Engineer: What is the target, and where is the site?

Analyst: It is a tail terminator protein from Pseudomonadota, possibly a single domain of it. The site spans several strands and their neighboring loops. Every structure and outcome here is a computed prediction, untested by experiment.

Engineer: The target sequence is: MASYAVIDAFTAMIGAAWPHTPIMGLNESGKAPSENSAFLTVTFPVAKEEQASVGAPGANIYREEGAAHVCLAIPIGLGINPPDSPWAQRIDALRAALRGKTFADGAGVTWEASPPFVNEQSDRGAYFEMSFAVPYRYDVAG

The starting nanobody, numbered sequentially along its chain, is: QVQLQESGGGLVQAGGSLRLSCAASGSSIGNYAAGWYRQAPGKQREFVAISFGGFTDYAGSVKGRFTISRDNAKNTVYLQMNSLEPEDTAVYYCNVVRYYRMYWGQGTQVTVSA

The predicted pose of the binder on its target:
Amino acid sequence: MASYAVIDAFTAMIGAAWPHTPIMGLNESGKAPSENSAFLTVTFPVAKEEQASVGAPGANIYREEGAAHVCLAIPIGLGINPPDSPWAQRIDALRAALRGKTFADGAGVTWEASPPFVNEQSDRGAYFEMSFAVPYRYDVAG
Amino acid sequence: QVQLQESGGGLVQAGGSLRLSCAASGSSIGNYAAGWYRQAPGKQREFVAISFGGFTDYAGSVKGRFTISRDNAKNTVYLQMNSLEPEDTAVYYCNVVRYYRMYWGQGTQVTVSA
């Protein structure tokens, strides 16, 4: 599980950059969105911590490394790129808003691991899915 | 609901290779996080490998020896395990995170003899 400082930072950055759908995450009710609604999901499937410095007991740096997973689900009845909902451009804008950023007063940094994936083949047609990863590093004195 | 079934475990000599498969059914795993964890007797379940959104990562103890891959057309996640060591002996579990739910397989035993 990612630290709360990382979760809070991503929640704030994504909330500021993504106005197009509801955003589901760790602090959501877990209730599915209404039928025929697009939504964004943010999870933290990997986080690892290691001691990154030596020789300063109680003040050594501990480094958390991991990645956020951002997935846009689009109902199949709405189409993947309707004229008034350019989802690919919107995902590209969100990727740009999340890569190469600092957070937590410079203790954290993000970068992009890969371009977005598009899954046009949904499970019997409920949703199309577009996702990407945002790798991060977060250092804390311990 | 996503149901996960691991296969490909077994007994192998040190230095050998195994390929684990995790077949998903019920729903497509799409671009969601899929990974492998393992649990040795008397130890906590530990992270091995993960794949999502074009991102992959590995535990330090397996990096360079294990490779995670996926075939979304077959709805299947793989773990290629090379240069196996006795310390790799464990039950290996497949995991998928879809939306806000986690799904686990029942596990497959891998035993590496000296």

What does changing the binder's Gly53 to Lys, in CDR2, do?

Analyst: The starting design has no reliable pose, so its residues have no assignable contacts. Lysine weakens the modelled interaction, and the pose stays uncertain.

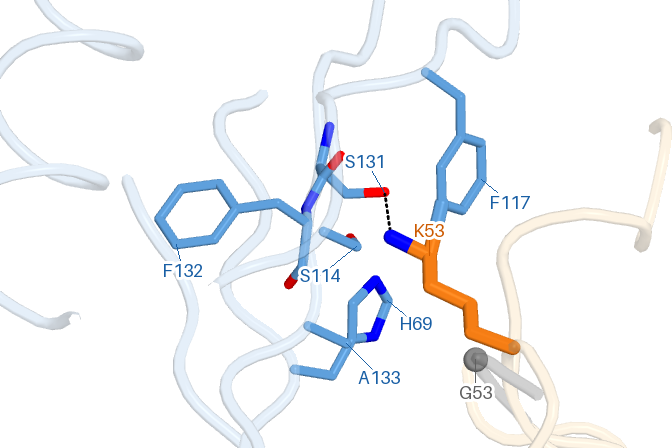
Binder Gly53 to Lys with target His69, Phe117 and Ala133, showing the old side chain in gray, the new in orange and target residues in blue. Dashes in these pictures mark polar contacts in a single prediction; the text follows the consensus of the predictions, so the two can differ.

Engineer: And Phe52 to Pro, next door?

Analyst: Phe52's partners are unknown at this stage. The modelled interaction gets weaker, with no settled pose. Proline removes an aromatic ring and constrains the backbone, and either might matter.

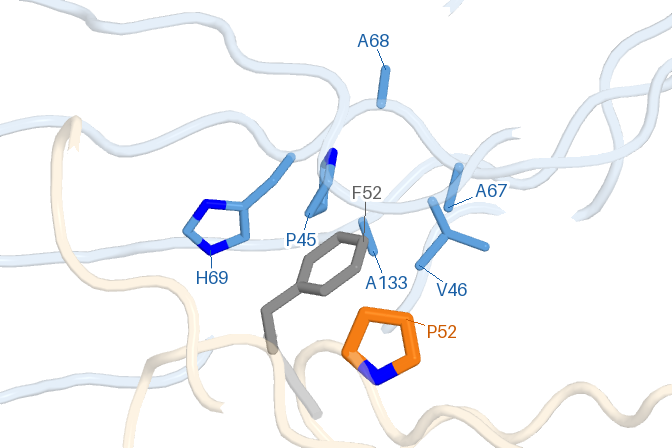
Binder Phe52 to Pro with target Pro45, Val46 and His69.

Engineer: What about Gly53 to His?

Analyst: Starting from the same unplaced glycine, the predicted interaction weakens. No dependable contacts emerge to explain it.

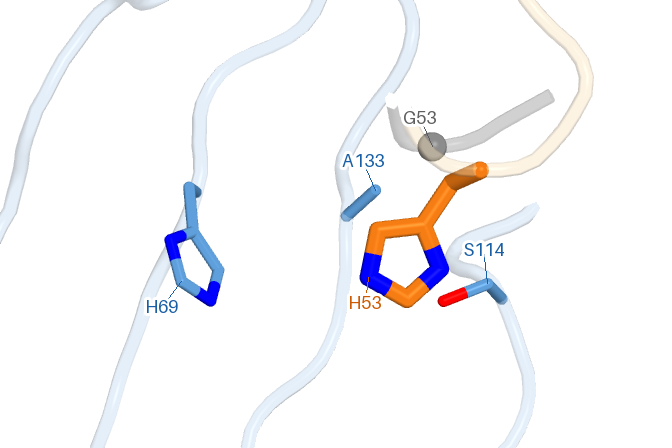
Binder Gly53 to His with target His69, Ser114 and Ala133.

Engineer: How does Tyr99 to Ser, in CDR3, fare?

Analyst: The tyrosine has no established partners yet. Serine gives a weaker modelled interaction and leaves the pose unresolved, perhaps because it offers much less packing surface.

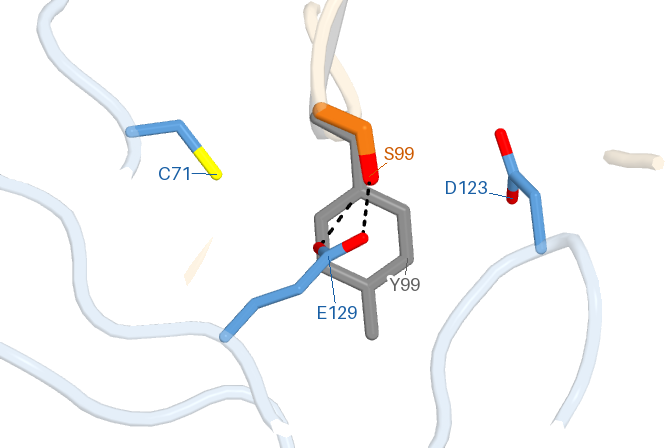
Binder Tyr99 to Ser with target Cys71, Asp123 and Glu129.

Engineer: Suppose Ser27 to Tyr, in CDR1, comes with Gly53 to Val?

Analyst: Neither original residue can be placed on the target. Together the substitutions weaken the modelled interaction. The pose remains doubtful, and their effects cannot be separated.

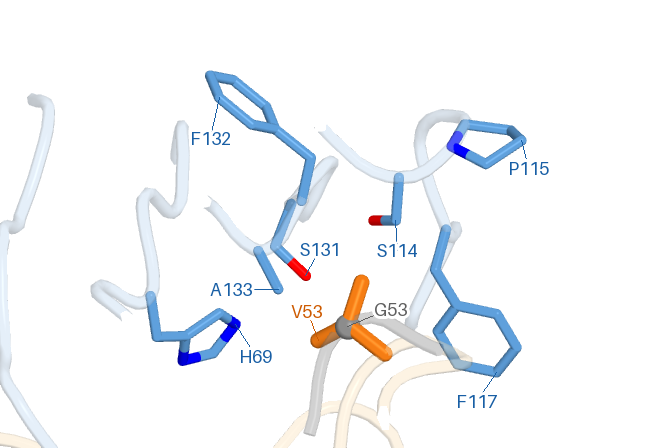
Binder Gly53 to Val with target His69, Phe117 and Ala133.

Engineer: And Gly53 to Arg?

Analyst: Replacing the unplaced glycine this way makes the predicted interaction weaker, again without a trustworthy pose.

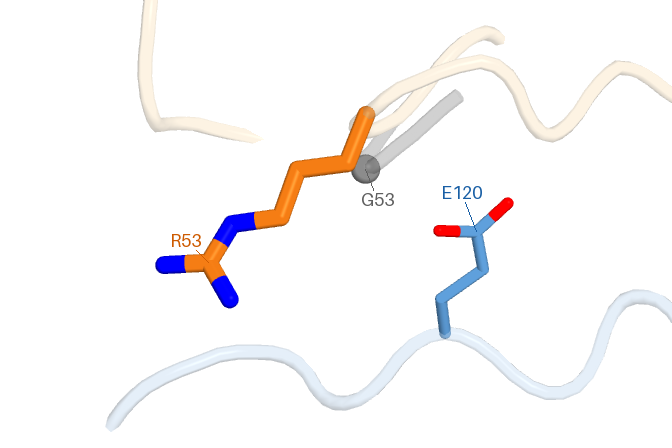
Binder Gly53 to Arg with target Glu120.

Engineer: What about Ser28 to Asp, in CDR1, with Gly53 to Asn?

Analyst: Both start without known contacts. The modelled interaction weakens, and no pose firms up. Every Gly53 replacement so far loses ground, so the loop may need glycine's flexibility or small size, though the paired trials cannot isolate that.

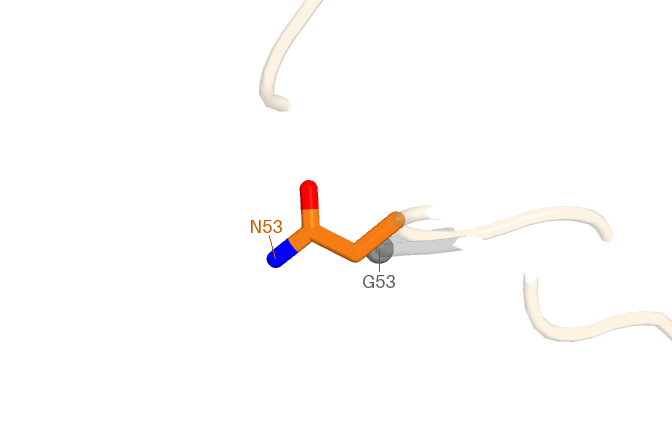
Binder Gly53 to Asn, with no target residue near enough to draw.

Engineer: Does Asp57 to Asn, in CDR2, change anything?

Analyst: Asp57 has no defined partner yet. Removing its charge yields a weaker modelled interaction, for reasons the uncertain pose cannot show.

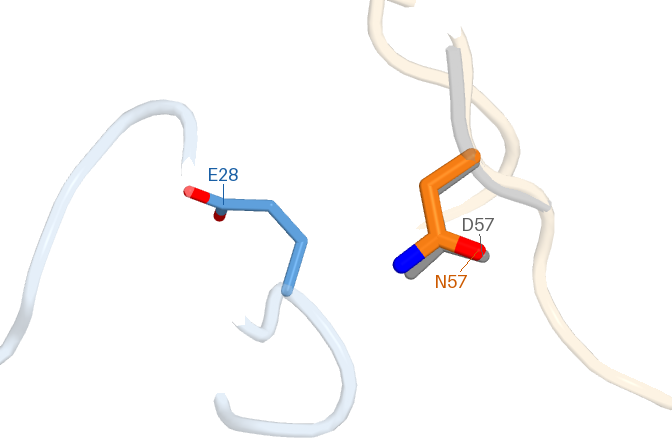
Binder Asp57 to Asn with target Glu28.

Engineer: What happens with Tyr32 to Ser, in CDR1?

Analyst: Tyr32 likewise has no assignable contacts. The modelled interaction becomes much stronger, and this design replaces the start as the incumbent, the best so far. A credible pose appears, in which Ser32 only grazes the target's His69. The gain probably comes from removing a bulky ring that kept the surrounding loops from seating.

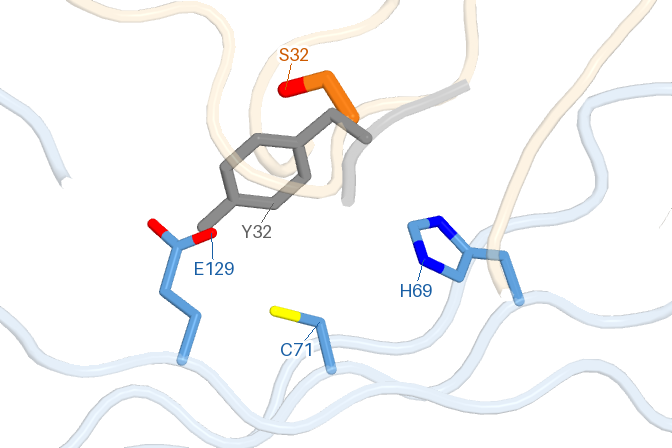
Binder Tyr32 to Ser with target His69, Cys71 and Glu129.

Engineer: On that incumbent, what does Ile50 to Thr do?

Analyst: Ile50, in CDR2, rests against the target's Pro45 and Val46. Threonine makes the modelled interaction far weaker, and the pose is no longer reliable. A smaller, more polar side chain probably covers that hydrophobic patch poorly.

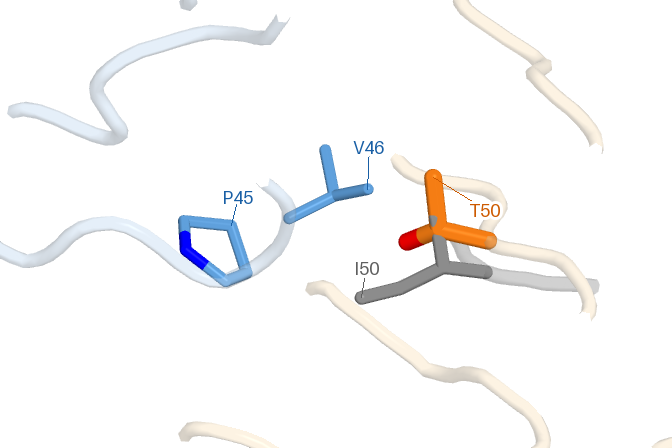
Binder Ile50 to Thr with target Pro45 and Val46.

Engineer: How about Gly30 to Ser with Tyr100 to Asp?

Analyst: In CDR1, Gly30 hydrogen-bonds through its backbone to the target's Asn119. In CDR3, Tyr100 lies against the target's Met24, Ser29 and Gly30. The pair strengthens the modelled interaction and is carried forward.

Ser30 now nestles against the target's Phe117 and Asn119. The binder's Ser28 gains a hydrogen bond to Asn119 and its Tyr99 meets target Glu129, while its Asn31 loses a bond to the Phe117 backbone. Asp100 sits near the target's Glu28, a potentially repulsive pairing. The new contacts may outweigh that, but neither substitution can take sole credit.

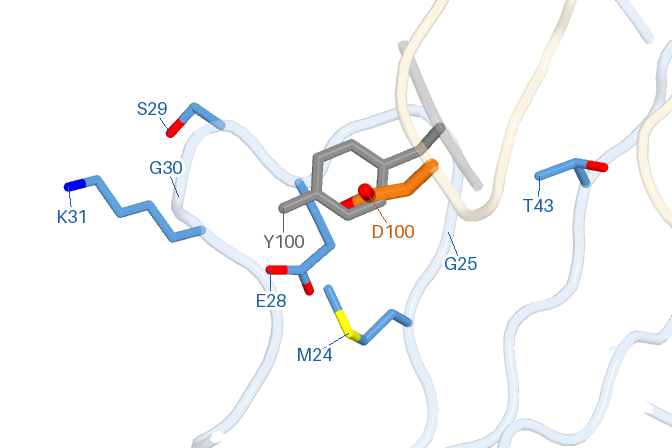
Binder Tyr100 to Asp with target Met24, Glu28, Ser29 and Gly30.

Engineer: And Phe55 to Tyr, in CDR2?

Analyst: Phe55 contacts the target's Val46, Ala67, Ala133 and Pro135. With tyrosine the predicted interaction is stronger, making this the incumbent. The ring keeps Val46, Ala67 and Pro135 and trades Ala133 for Gly66. The binder's Asn31 also gains hydrogen bonds to the target backbone at Phe117 and Asn119. The new hydroxyl shows no hydrogen bond to the target, so a small shift in seating may be responsible.

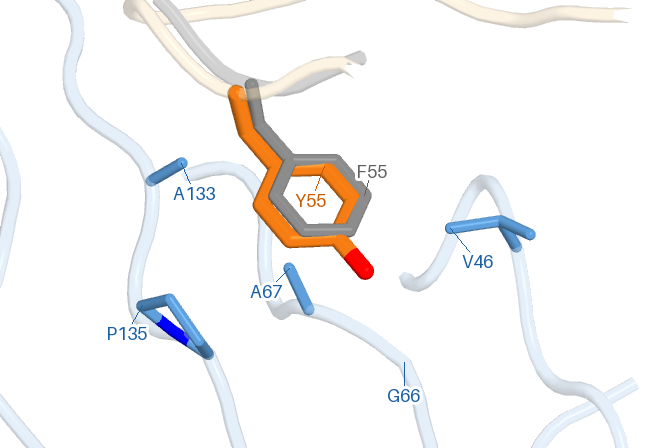
Binder Phe55 to Tyr with target Val46, Gly66, Ala67, Ala133 and Pro135.

Engineer: What about Tyr55 to Asn?

Analyst: Tyr55 covers the target's Val46, Gly66, Ala67 and Pro135. The modelled interaction weakens sharply, and the pose becomes uncertain. Both phenylalanine and tyrosine sit well here, suggesting that this nonpolar surface needs a broad ring, which a short amide cannot supply.

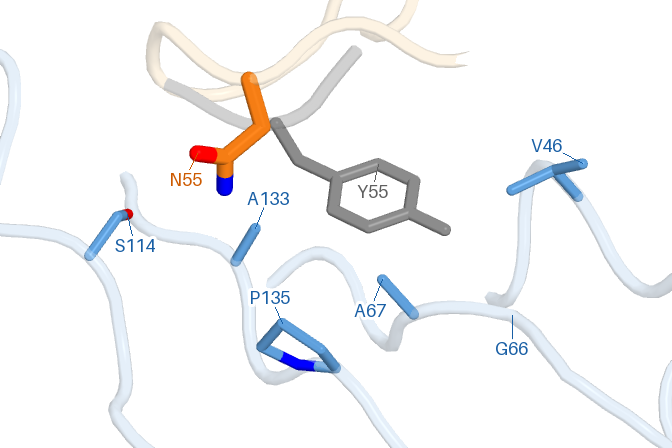
Binder Tyr55 to Asn with target Val46, Gly66, Ala67 and Pro135.

Engineer: And Ala33 to Asn together with Tyr99 to Val?

Analyst: Ala33, in CDR1, touches the target's Pro45. Tyr99 lies across the target's Phe39, Thr41, Cys71, Ala73 and Glu129, hydrogen-bonding to that glutamate. The result is a much weaker modelled interaction with no dependable pose. Valine may be too short to span the patch, or asparagine too large and polar beside Pro45.

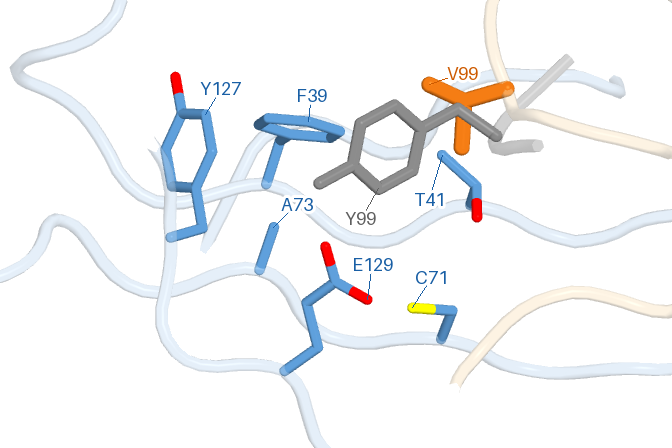
Binder Tyr99 to Val with target Phe39, Thr41, Cys71, Ala73 and Glu129.

Engineer: What does Ile29 to Leu with Tyr99 to Phe give?

Analyst: Ile29, in CDR1, makes no lasting target contact, and Tyr99 has the packing and hydrogen bond just described. The modelled interaction gets stronger, and both substitutions join the incumbent.

Leu29 also lacks steady contact. Phe99 gives up the hydrogen bond but keeps the packing and adds the target's Tyr127. The binder's Val97 now meets target Thr43 and its Arg98 hydrogen-bonds to target Ser122, while its Asn31 loses bonds to His69 and Asn119. The ring seems to matter more than the hydroxyl, although Leu29 could contribute by shaping its loop.

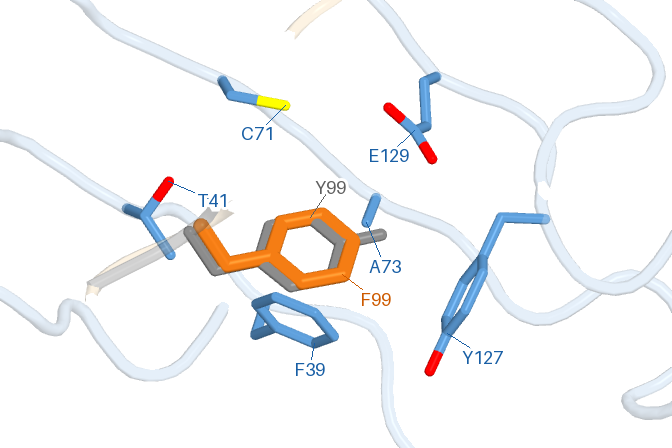
Binder Tyr99 to Phe with target Phe39, Cys71, Tyr127 and Glu129.

Engineer: How does Phe52 to Trp fare?

Analyst: Phe52 sits among the target's Pro45, Val46, Ala67, His69 and Ala133. Tryptophan leaves the predicted interaction far weaker and the pose unreliable. Given the earlier loss with proline, this spot seems to fit a phenyl ring closely, with little room for more.

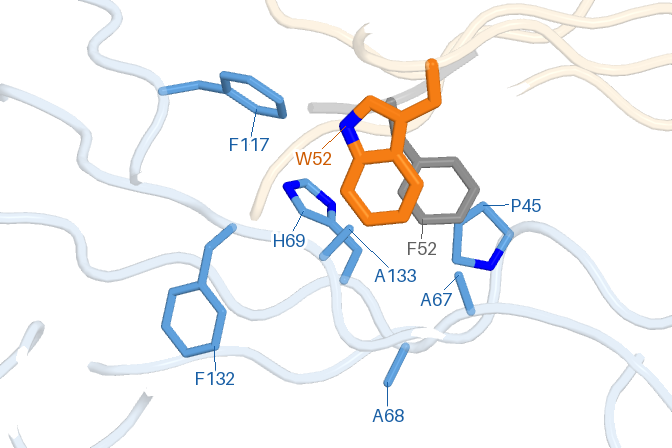
Binder Phe52 to Trp with target Pro45, Ala67, His69 and Ala133.

Engineer: And Asn31 to Arg with Asp57 to Trp?

Analyst: Asn31 lies against the target's Phe117, Glu129 and Ser131, hydrogen-bonding to Ser131 and the Phe117 backbone. Asp57 forms a salt bridge with the target's Lys48. The modelled interaction weakens greatly, and confidence in the pose is lost. Arginine may crowd a snug polar site, and tryptophan cannot form the salt bridge. The pair obscures which matters more, though the earlier loss with Asp57 to Asn also points to a role for the charge.

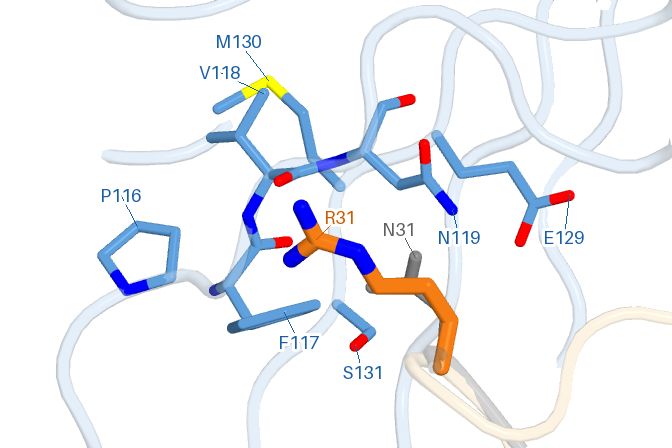
Binder Asn31 to Arg with target Phe117, Glu129 and Ser131.

Engineer: Which design comes out best overall?

Analyst: The one carrying Ile29 to Leu, Gly30 to Ser, Tyr32 to Ser, Phe55 to Tyr, Tyr99 to Phe and Tyr100 to Asp. Its modelled interaction is much stronger than the start's, and its interface is confidently predicted.

Its sequence is: QVQLQESGGGLVQAGGSLRLSCAASGSSLSNSAAGWYRQAPGKQREFVAISFGGYTDYAGSVKGRFTISRDNAKNTVYLQMNSLEPEDTAVYYCNVVRFDRMYWGQGTQVTVSA

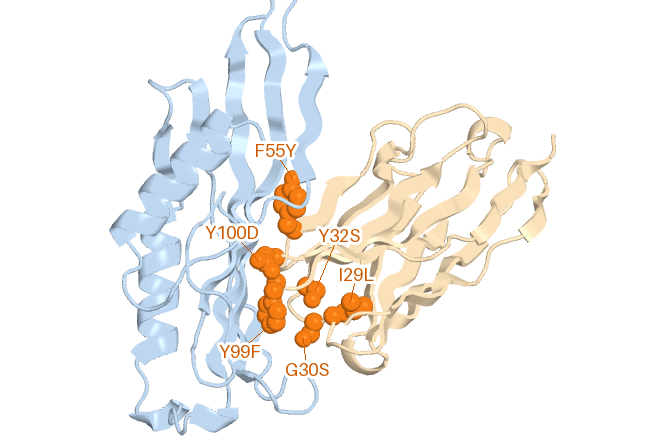
The final complex, with the target pale blue, the binder pale orange and side chains differing from the start as orange spheres.

Engineer: So what does this target want from a binder?

Analyst: The predictions favor covering two largely hydrophobic patches. Binder Ile50, Phe52 and Tyr55, supported by Ala33 and framework Phe47, cover the one around target Pro45, Val46 and Ala67. An aromatic ring at binder position 99 covers the other, around target Phe39, Cys71 and Tyr127.

Polar contacts border these patches. Binder Asp57 pairs with target Lys48, and binder Arg98 with target Asp123 and Glu129. Small polar CDR1 residues supply hydrogen bonds: Ser27 and Ser28 to target Asp123, Ser30 to Asn119, and Asn31 to Ser131 and the Phe117 backbone.

Above all, the predictions favor a small residue at binder position 32. They disfavor smaller, polar replacements at 50, 55 and 99, proline or tryptophan at 52, and, more tentatively, replacing Gly53 or removing the charge at 57.